# Antibody variants against At5g54830

How does an antibody grip a surface made mostly of loops? On this site of At5g54830, an Arabidopsis thaliana protein containing cytochrome b561, DM13 and DOMON domains, leucine and proline lie beside serine, threonine and glycine. Covering the nonpolar groups pays, but stripping water from their polar neighbours has a cost.

The target sequence: SSLIGHESEFKMLQHQLRGVFTVVDDCSFRVSRFDMLSGSEVHWWGAMSSDFDNMTNDGFVISDQKLNQTFKNSSFIVRLLGNVTWDKLGVVSVWDLPTASDFGHVLLS

The starting antibody Fv: VH: QVQLQQSGPRLVRPSQTLSLTCAISGDSVSRSYALWNWIRQSPSRGLEWLGYTYYHSKWYNDYAVSVKSRITVNPDTSRNQFTLQLNSVTPEDTALYYCARGTRHFAFDYWGQGTLVTVSS VL: QSALTQPASVSGSPGQSITISCTGTSSDVGNYNYVSWYQQHPDKAPKVLLYYVSNQPSGVSSRFSGSKSGNTASLTISGLQAEDQADYHCSSYTKSNTLVFGGGTKLTVL

Here is the predicted structure of the unmutated complex.
């Protein structure tokens, strides 16, 4: 994908979310200096755009790696689910499922 | 016109399983962003959230720490209802039990009428 | 114990305004806005008055308002009426238990 090497900071919206997002290859990304206060059922979330209706109605889980803890200055690799490709994503969000809440996101286009 | 209708026994013996049912009309147990909760109320502890189930591509649950080892909340899509199962009850589980619909803001906007359950021998 | 603290009782006269507090910690009310308030008349299920600190559902009187400062959320009832005599409960998200309620406040209208 032409997105390999893309790097941007998460837009901080809720739960003190901070960090740097980097596309590593066709099936993974890295997060660095990652901070987040815990939520209820927090997932790596994908959608075509960041508007609320698109995120809530058409968004989807992009990784099995769960975010159900508090993070402080953490770095790790996140692996995409096998059916997820970068061309299907305009945004990657840290999303709390029961509250339909965007803790913060990066735009990929 | 969402209505929650509760059913289940009012007397349960210690060490047995408490089972309650909440039938839903005017909504679907599998509707996205609806949380299906059980809450109980007693004079000594007031209102106490016990747990919920919800559907988003698959079923999810979450439970209060105090009951997590003993509780199950299950949906039944064919009957459009959900159930509470609380194992190994003691007299401390005596309470007025409510089912309630939760919103994405963790607010409980529709409640059943309540079922008073007494746990005694 | 992560229960939210409310006064056991408050009272007021018709036409007055009263405020009921709900005090938690930075692990609930302080850092999260998932605060709701419920009115409960005797022998009835609770009824939601406010959610997300200050939002009013359809059909709830504008006399009920909510706010938050630090670790304390507040419910204010303006233009107090006899029918407001009831128990009032707050709730909040908390990491340790997902959801918790306050101990409840009995409002007496004199």
């Amino acid at each position: 994908s032409s997105l390999i090497g893309h790097e941007s900071e998460f837009k901080m919206l809720q739960h003190q979310l901070r960090g740097v997002f980097t596309v590593v290859d066709d099936c993974s990304f890295r997060v660095s200096r990652f901070d987040m206060l815990s939520g209820s059922e927090v997932h790596w979330w994908g959608a075509m755009s960041s508007d609320f209706d698109n995120m809530t109605n058409d968004g989807f889980v992009i990784s099995d790696q769960k975010l159900n803890q508090t993070f402080k200055n953490s770095s790790f690799i996140v692996r995409l689910l096998g059916n997820v490709t970068w061309d299907k994503l305009g945004v990657v969000s840290v999303w709390d499922l029961p509250t339909a809440s965007d803790f913060g996101h990066v735009l990929l286009s | 016109q969402v209505q929650l209708q509760q059913s289940g026994p009012r007397l349960v013996r210690p060490s047995q399983t408490l089972s309650l049912t909440c039938a839903i009309s005017g909504d679907s147990v599998s509707r996205s962003y609806a949380l299906w909760n059980w809450i109980r109320q007693s004079p000594s502890r007031g209102l106490e959230w016990l747990g919920y189930t919800y559907y988003h591509s698959k079923w999810y649950n979450d439970y209060a720490v105090s009951v997590k080892s003993r509780i199950t909340v299950n949906p039944d899509t064919s009957r459009n209802q959900f159930t509470l199962q609380l194992n190994s009850v003691t007299p401390e589980d005596t309470a007025l039990y409510y089912c309630a619909r939760g919103t994405r803001h963790f607010a409980f906007d529709y409640w059943g009428q309540g079922t008073l359950v007494t746990v005694s021998s | 114990q992560s229960a939210l603290t409310q006064p056991a009782s408050v009272s007021g006269s018709p036409g007055q305004s009263i405020t009921i507090s709900c005090t938690g910690t930075s692990s609930d009310v302080g850092n999260y806005n998932y605060v709701s308030w419920y009115q409960q008349h005797p022998d009835k299920a609770p009824k939601v008055l406010l959610y997300y600190v200050s939002n009013q559902p359809s059909g709830v009187s504008s006399r009920f308002s909510g706010s938050k400062s630090g670790n304390t959320a507040s419910l204010t009832i303006s233009g107090l009426q006899a029918e407001d005599q009831a128990d009032y409960h707050c709730s909040s998200y908390t990491k340790s238990n997902t959801l918790v309620f306050g101990g409840g406040t009995k409002l007496t209208v004199l």

Every structure and binding effect here is a computed prediction, and none is measured. H: and L: mark the antibody's heavy and light chains, each numbered sequentially, and residues without a prefix belong to the target.

At the start, the heavy chain covers target L97 to A100, while the light chain lies over H15 and L37 to S40. Each design is built from and compared with the reference, the best design so far.

1. How would you characterise the impact on the bound state of F to Y at position H:106 with Y to I at position L:34? It is predicted to be greatly destabilised, so the start remains the reference. There, H:F106 in CDR-H3 rests on P98 and T99, while L:Y34 in CDR-L1 touches T99 and hydrogen-bonds to S101. The mutant cannot be placed reliably on the target. Isoleucine removes a ring and a hydroxyl, and the new tyrosine may bury a hydroxyl without a partner; either could be responsible.

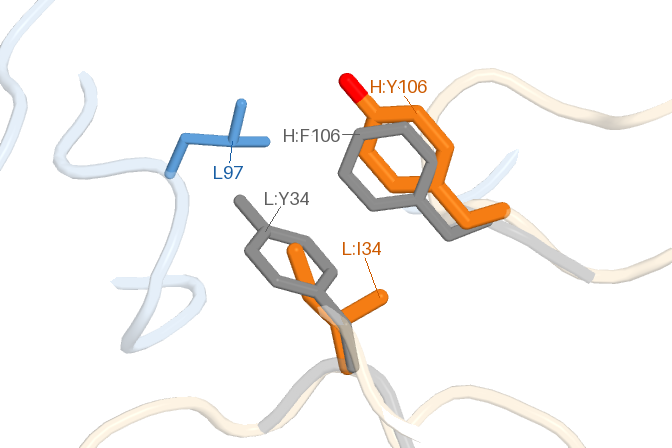
Y to I at position L:34 and F to Y at position H:106 are overlaid, with old side chains gray, new ones orange and target L97 blue. These views use one predicted model apiece and draw its polar contacts as dashes; the text follows the consensus of the predictions, so the two can differ.

2. How would F to M at position H:106 with Y to T at position L:93 change the interaction? It would weaken it severely, by prediction, and the reference stands. L:Y93 in CDR-L3 covers G39 and S40 and hydrogen-bonds to the G39 backbone. With both rings gone, no dependable complex emerges. Flexible methionine and short threonine may be poor substitutes for broad, flat surfaces.

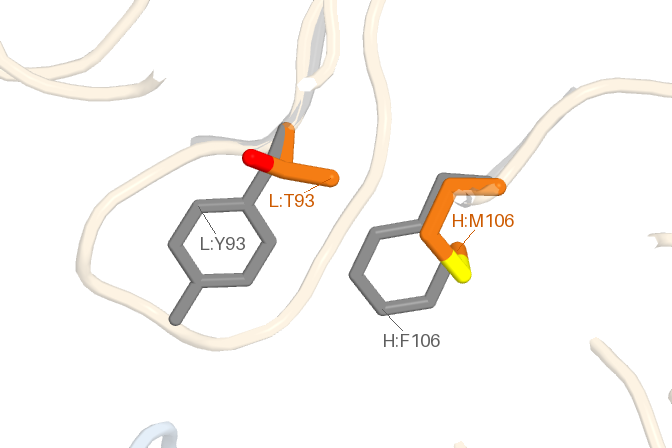
F to M at position H:106 and Y to T at position L:93 are overlaid, with no target residue near enough to draw.

3. True or false: with F to W at position H:106 and K to S at position L:95, the antibody no longer binds as well as the reference? False; it is predicted to bind far better, and both mutations carry forward. H:W106 keeps P98 and T99 and also reaches S40. H:W106's larger ring plausibly fills the space between the two target loops. Meanwhile, L:K95's contact with S38 and hydrogen bond to the N68 backbone give way to a bond from the L:S95 backbone to S38. Nearby, L:Y32 gains L37, and L:Y34 shifts from T99 to H15. Neither mutation can take the credit alone.

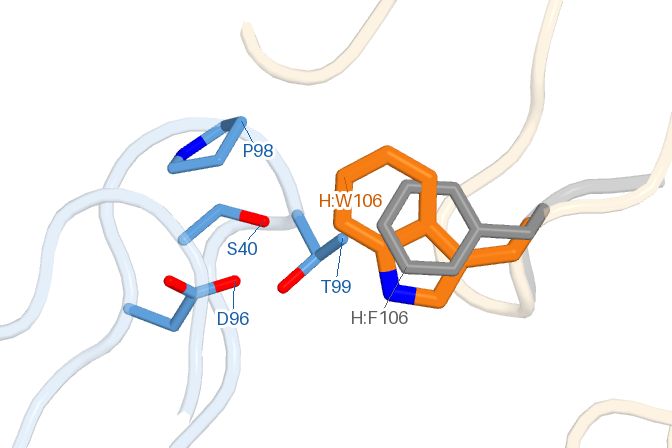
F to W at position H:106 is overlaid beside target S40, D96, P98 and T99.

4. What happens to the bound state with L to M at position H:35 and Y to L at position L:93? It is strongly destabilised in the model, and neither mutation is kept. In the reference, H:L35 in CDR-H1 leans on P98, and L:Y93 now hydrogen-bonds to the side chain and backbone of S40. Leucine has no hydroxyl for those bonds, a possible cause, although the mutant's placement is too uncertain to tell.

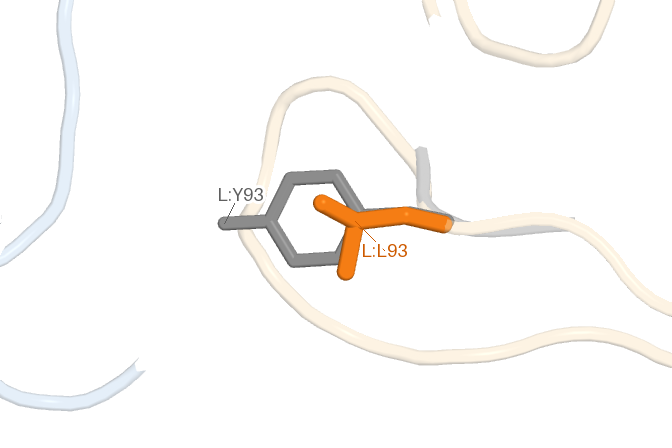
Y to L at position L:93 is overlaid, with no target residue within drawing range.

5. How would Y to F at position L:34 with S to K at position L:95 alter the interaction? It is expected to weaken it greatly, leaving the reference in place. L:Y34 hydrogen-bonds to Q14 and H15, and L:S95 bonds through its backbone to S38. No trustworthy arrangement appears for the mutant. Because the starting design accommodates L:K95, suspicion falls on the missing hydroxyl, though lysine may contribute.

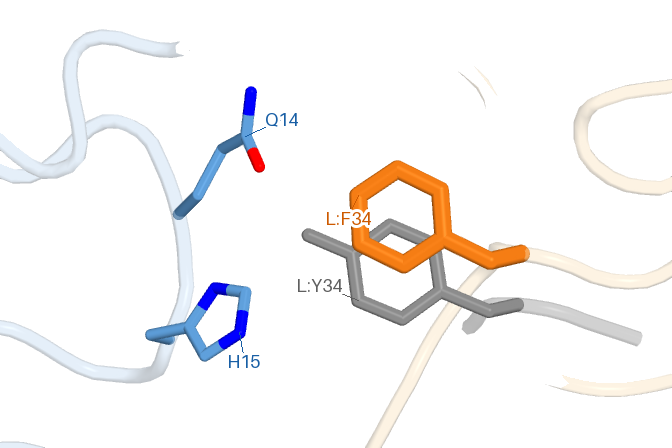
Y to F at position L:34 is shown with target Q14 and H15.

6. True or false: with H to Q at position H:56 and R to H at position H:104, binding falls below that of the reference? True; predicted binding is far poorer, and the pair is dropped. H:H56 in CDR-H2 touches L97, while H:R104 in CDR-H3 lies against F52 and T99 and hydrogen-bonds to the T99 backbone. The mutant's contacts cannot be assigned, but histidine may lack arginine's reach.

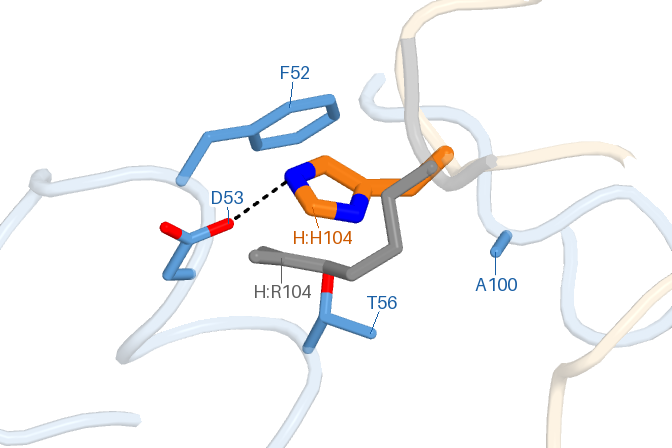
R to H at position H:104 is overlaid near target F52, D53, T56 and A100.

7. How does the bound state respond to H to T at position H:56 with R to L at position H:104? It is predicted to be heavily destabilised, so the reference holds. The same contacts are at stake, and again no reliable complex forms. Leucine offers hydrocarbon for packing, but lacks both arginine's length and its hydrogen-bonding tip. The threonine could also play a part.

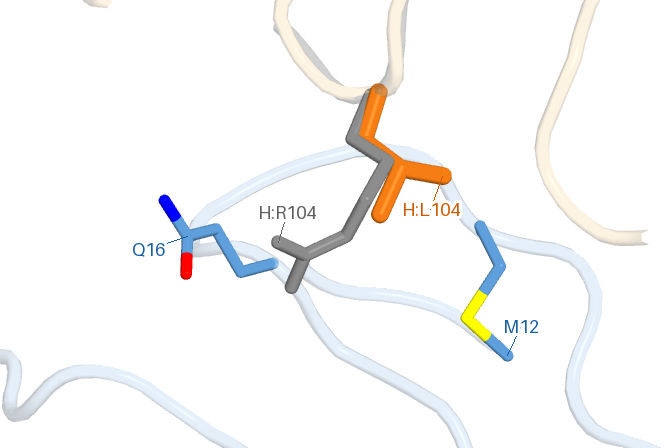
R to L at position H:104 is overlaid near target M12 and Q16.

8. What would S to N at position H:32 with H to R at position H:56 do to the interaction? It would strengthen it slightly in the model, and this becomes the reference. H:S32 in CDR-H1 has no stable contact, whereas the longer H:N32 hydrogen-bonds to N57. H:R56 stays against L97 and adds bonds to the L97 and P98 backbone. A bond to the G39 backbone also passes from L:N97 to L:Y93. Either mutation might supply the small gain.

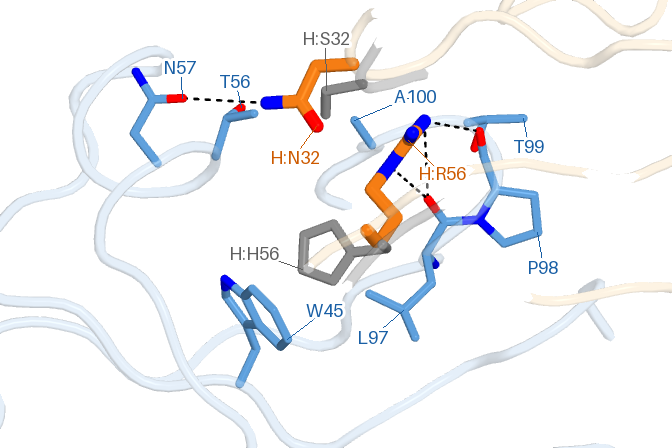
S to N at position H:32 and H to R at position H:56 are shown with target W45, T56, N57 and L97 to A100.

9. True or false: with R to M at position H:56, the antibody binds less well? False; it is predicted to bind about as well, and the reference keeps arginine. Methionine only grazes L97 and loses the backbone bonds, while H:L35, H:Y54 and H:R104 each lose some packing. Arginine's bonds therefore seem to bring little net benefit, perhaps because they only repay the cost of shedding water.

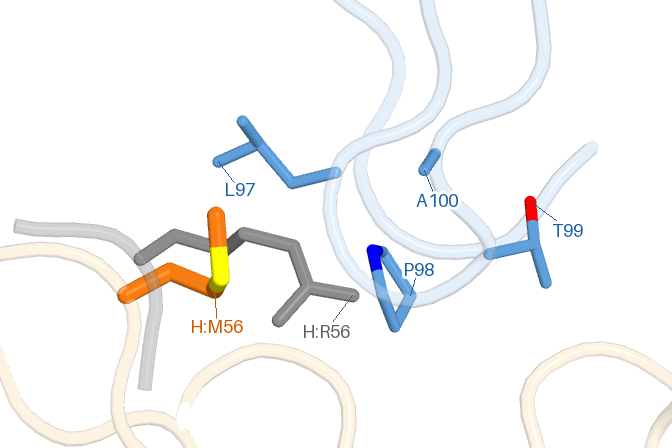
R to M at position H:56 is shown with target L97, P98, T99 and A100.

10. How would you describe the effect of L to N at position H:35 on the bound state? It is predicted to be stabilised, and this design becomes the reference. Leucine simply rests against P98, whereas the similarly sized asparagine hydrogen-bonds to its backbone. H:Y52 now packs against P98 and L:Y34 against Q14. H:R104 trades its T99 backbone bond for one to T56, and L:Y93 loses its bond to G39. Giving the proline's carbonyl a partner while a neighbour covers its ring is a plausible reason for the gain.

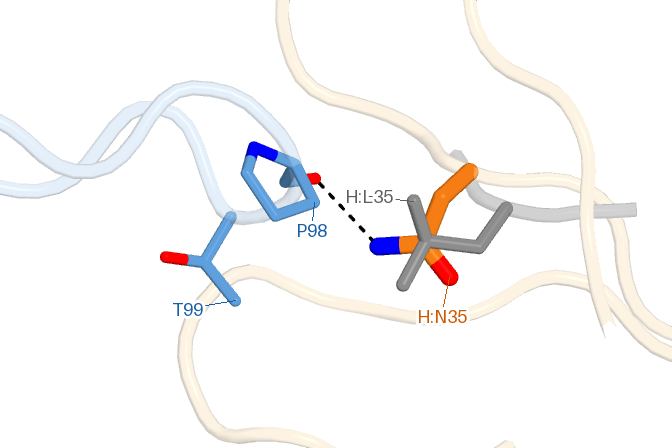
L to N at position H:35 is shown with target P98 and T99.

11. How would T to N at position H:103 change the interaction? It likely wouldn't, according to the prediction, and threonine stays. Both small polar side chains merely brush T99 from CDR-H3. The neighbouring H:R104 loses its packing against T99 at no evident cost.

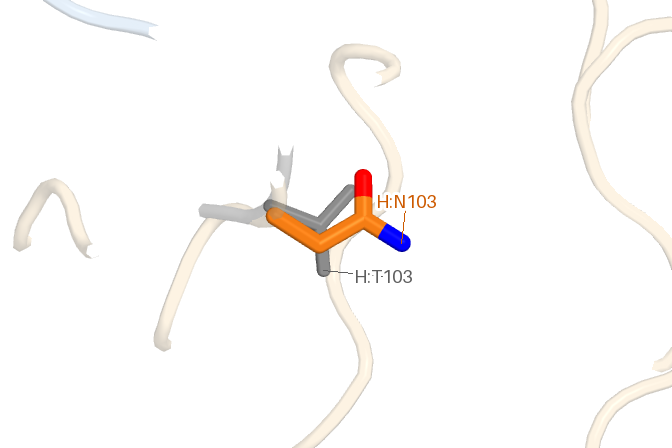
T to N at position H:103 is shown, with no target residue close enough to include.

12. True or false: with Y to H at position H:33, the antibody no longer matches the reference? False; modelled binding is about the same, and tyrosine is retained. H:Y33 in CDR-H1 only skims T56, P98, T99 and A100, and histidine skims all but P98. Such loose contact apparently accommodates either ring.

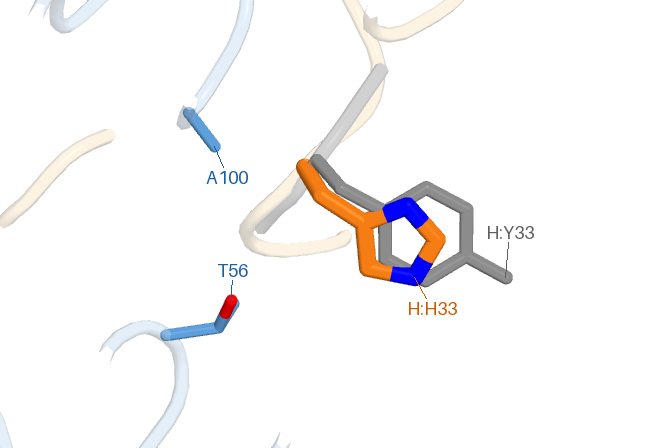
Y to H at position H:33 is shown with target T56 and A100.

13. What is the impact of T to H at position H:103 on the bound state? It is predicted to be destabilised, so the reference is unchanged. Histidine, like threonine, scarcely reaches T99. H:R104 loses packing on T99 but gains a bond to its backbone and contact with A100, and L:Y52 gains a bond to the L13 backbone. These contacts do not explain the loss.

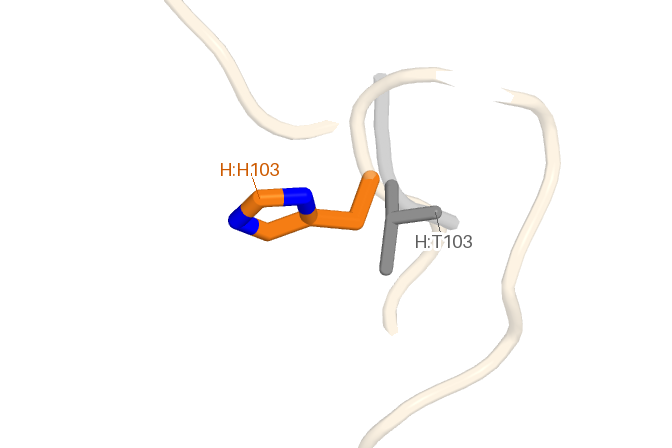
T to H at position H:103 is shown, with no target residue near enough to appear.

14. How would Y to N at position H:33 with Y to M at position H:52 affect the interaction? It is predicted to weaken it sharply, and neither mutation is kept. H:Y33 makes only glancing contacts, while H:Y52 in CDR-H2 covers P98. The mutant has no dependable placement. Uncovering the proline may be the cause, but losing the ring at H:33 could matter too.

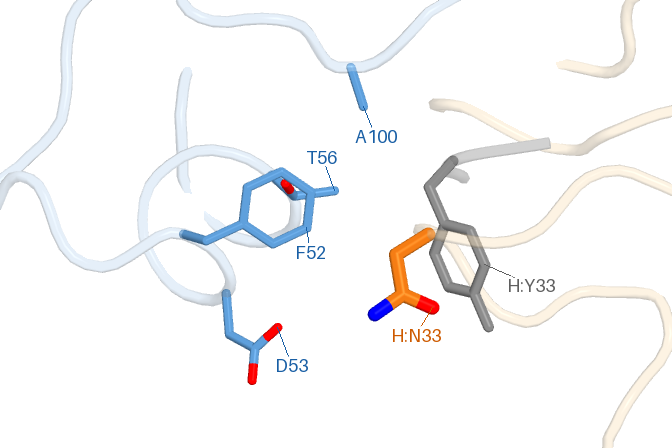
Y to N at position H:33 is overlaid near target F52, D53, T56 and A100.

Design 10 is the best overall, with far better predicted binding than the start and a confidently modelled interface. It carries H:N32, H:N35, H:R56, H:W106 and L:S95.

Its sequence: VH: QVQLQQSGPRLVRPSQTLSLTCAISGDSVSRNYANWNWIRQSPSRGLEWLGYTYYRSKWYNDYAVSVKSRITVNPDTSRNQFTLQLNSVTPEDTALYYCARGTRHWAFDYWGQGTLVTVSS VL: QSALTQPASVSGSPGQSITISCTGTSSDVGNYNYVSWYQQHPDKAPKVLLYYVSNQPSGVSSRFSGSKSGNTASLTISGLQAEDQADYHCSSYTSSNTLVFGGGTKLTVL

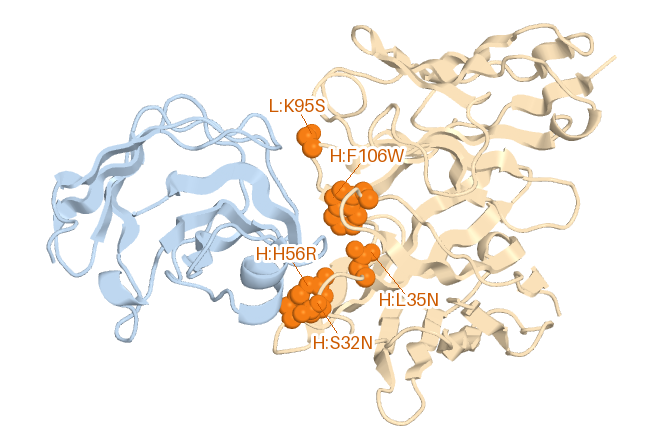
The final complex shows the target in pale blue and the antibody in pale orange, with side chains that differ from the start as orange spheres.

So what does this target want? The predictions favor aromatic cover for its loops, together with well-placed hydrogen bonds. Around L97 to T99, that means tryptophan at H:106, tyrosines at H:52, H:54 and H:60, and asparagine at H:35, the only gain traced to a single mutation. The favored design also keeps a long arginine at H:104, reaching F52 and T56. Its light chain offers tyrosines at L:32, L:34 and L:93 to the loops around H15 and S38 to S40, with a small serine at L:95.

The predictions allow some latitude: methionine at H:56, histidine at H:33 or asparagine at H:103. They disfavor histidine at H:103 and, on the evidence of paired mutations, replacing H:R104 or removing the rings and hydroxyls that meet the target's loops.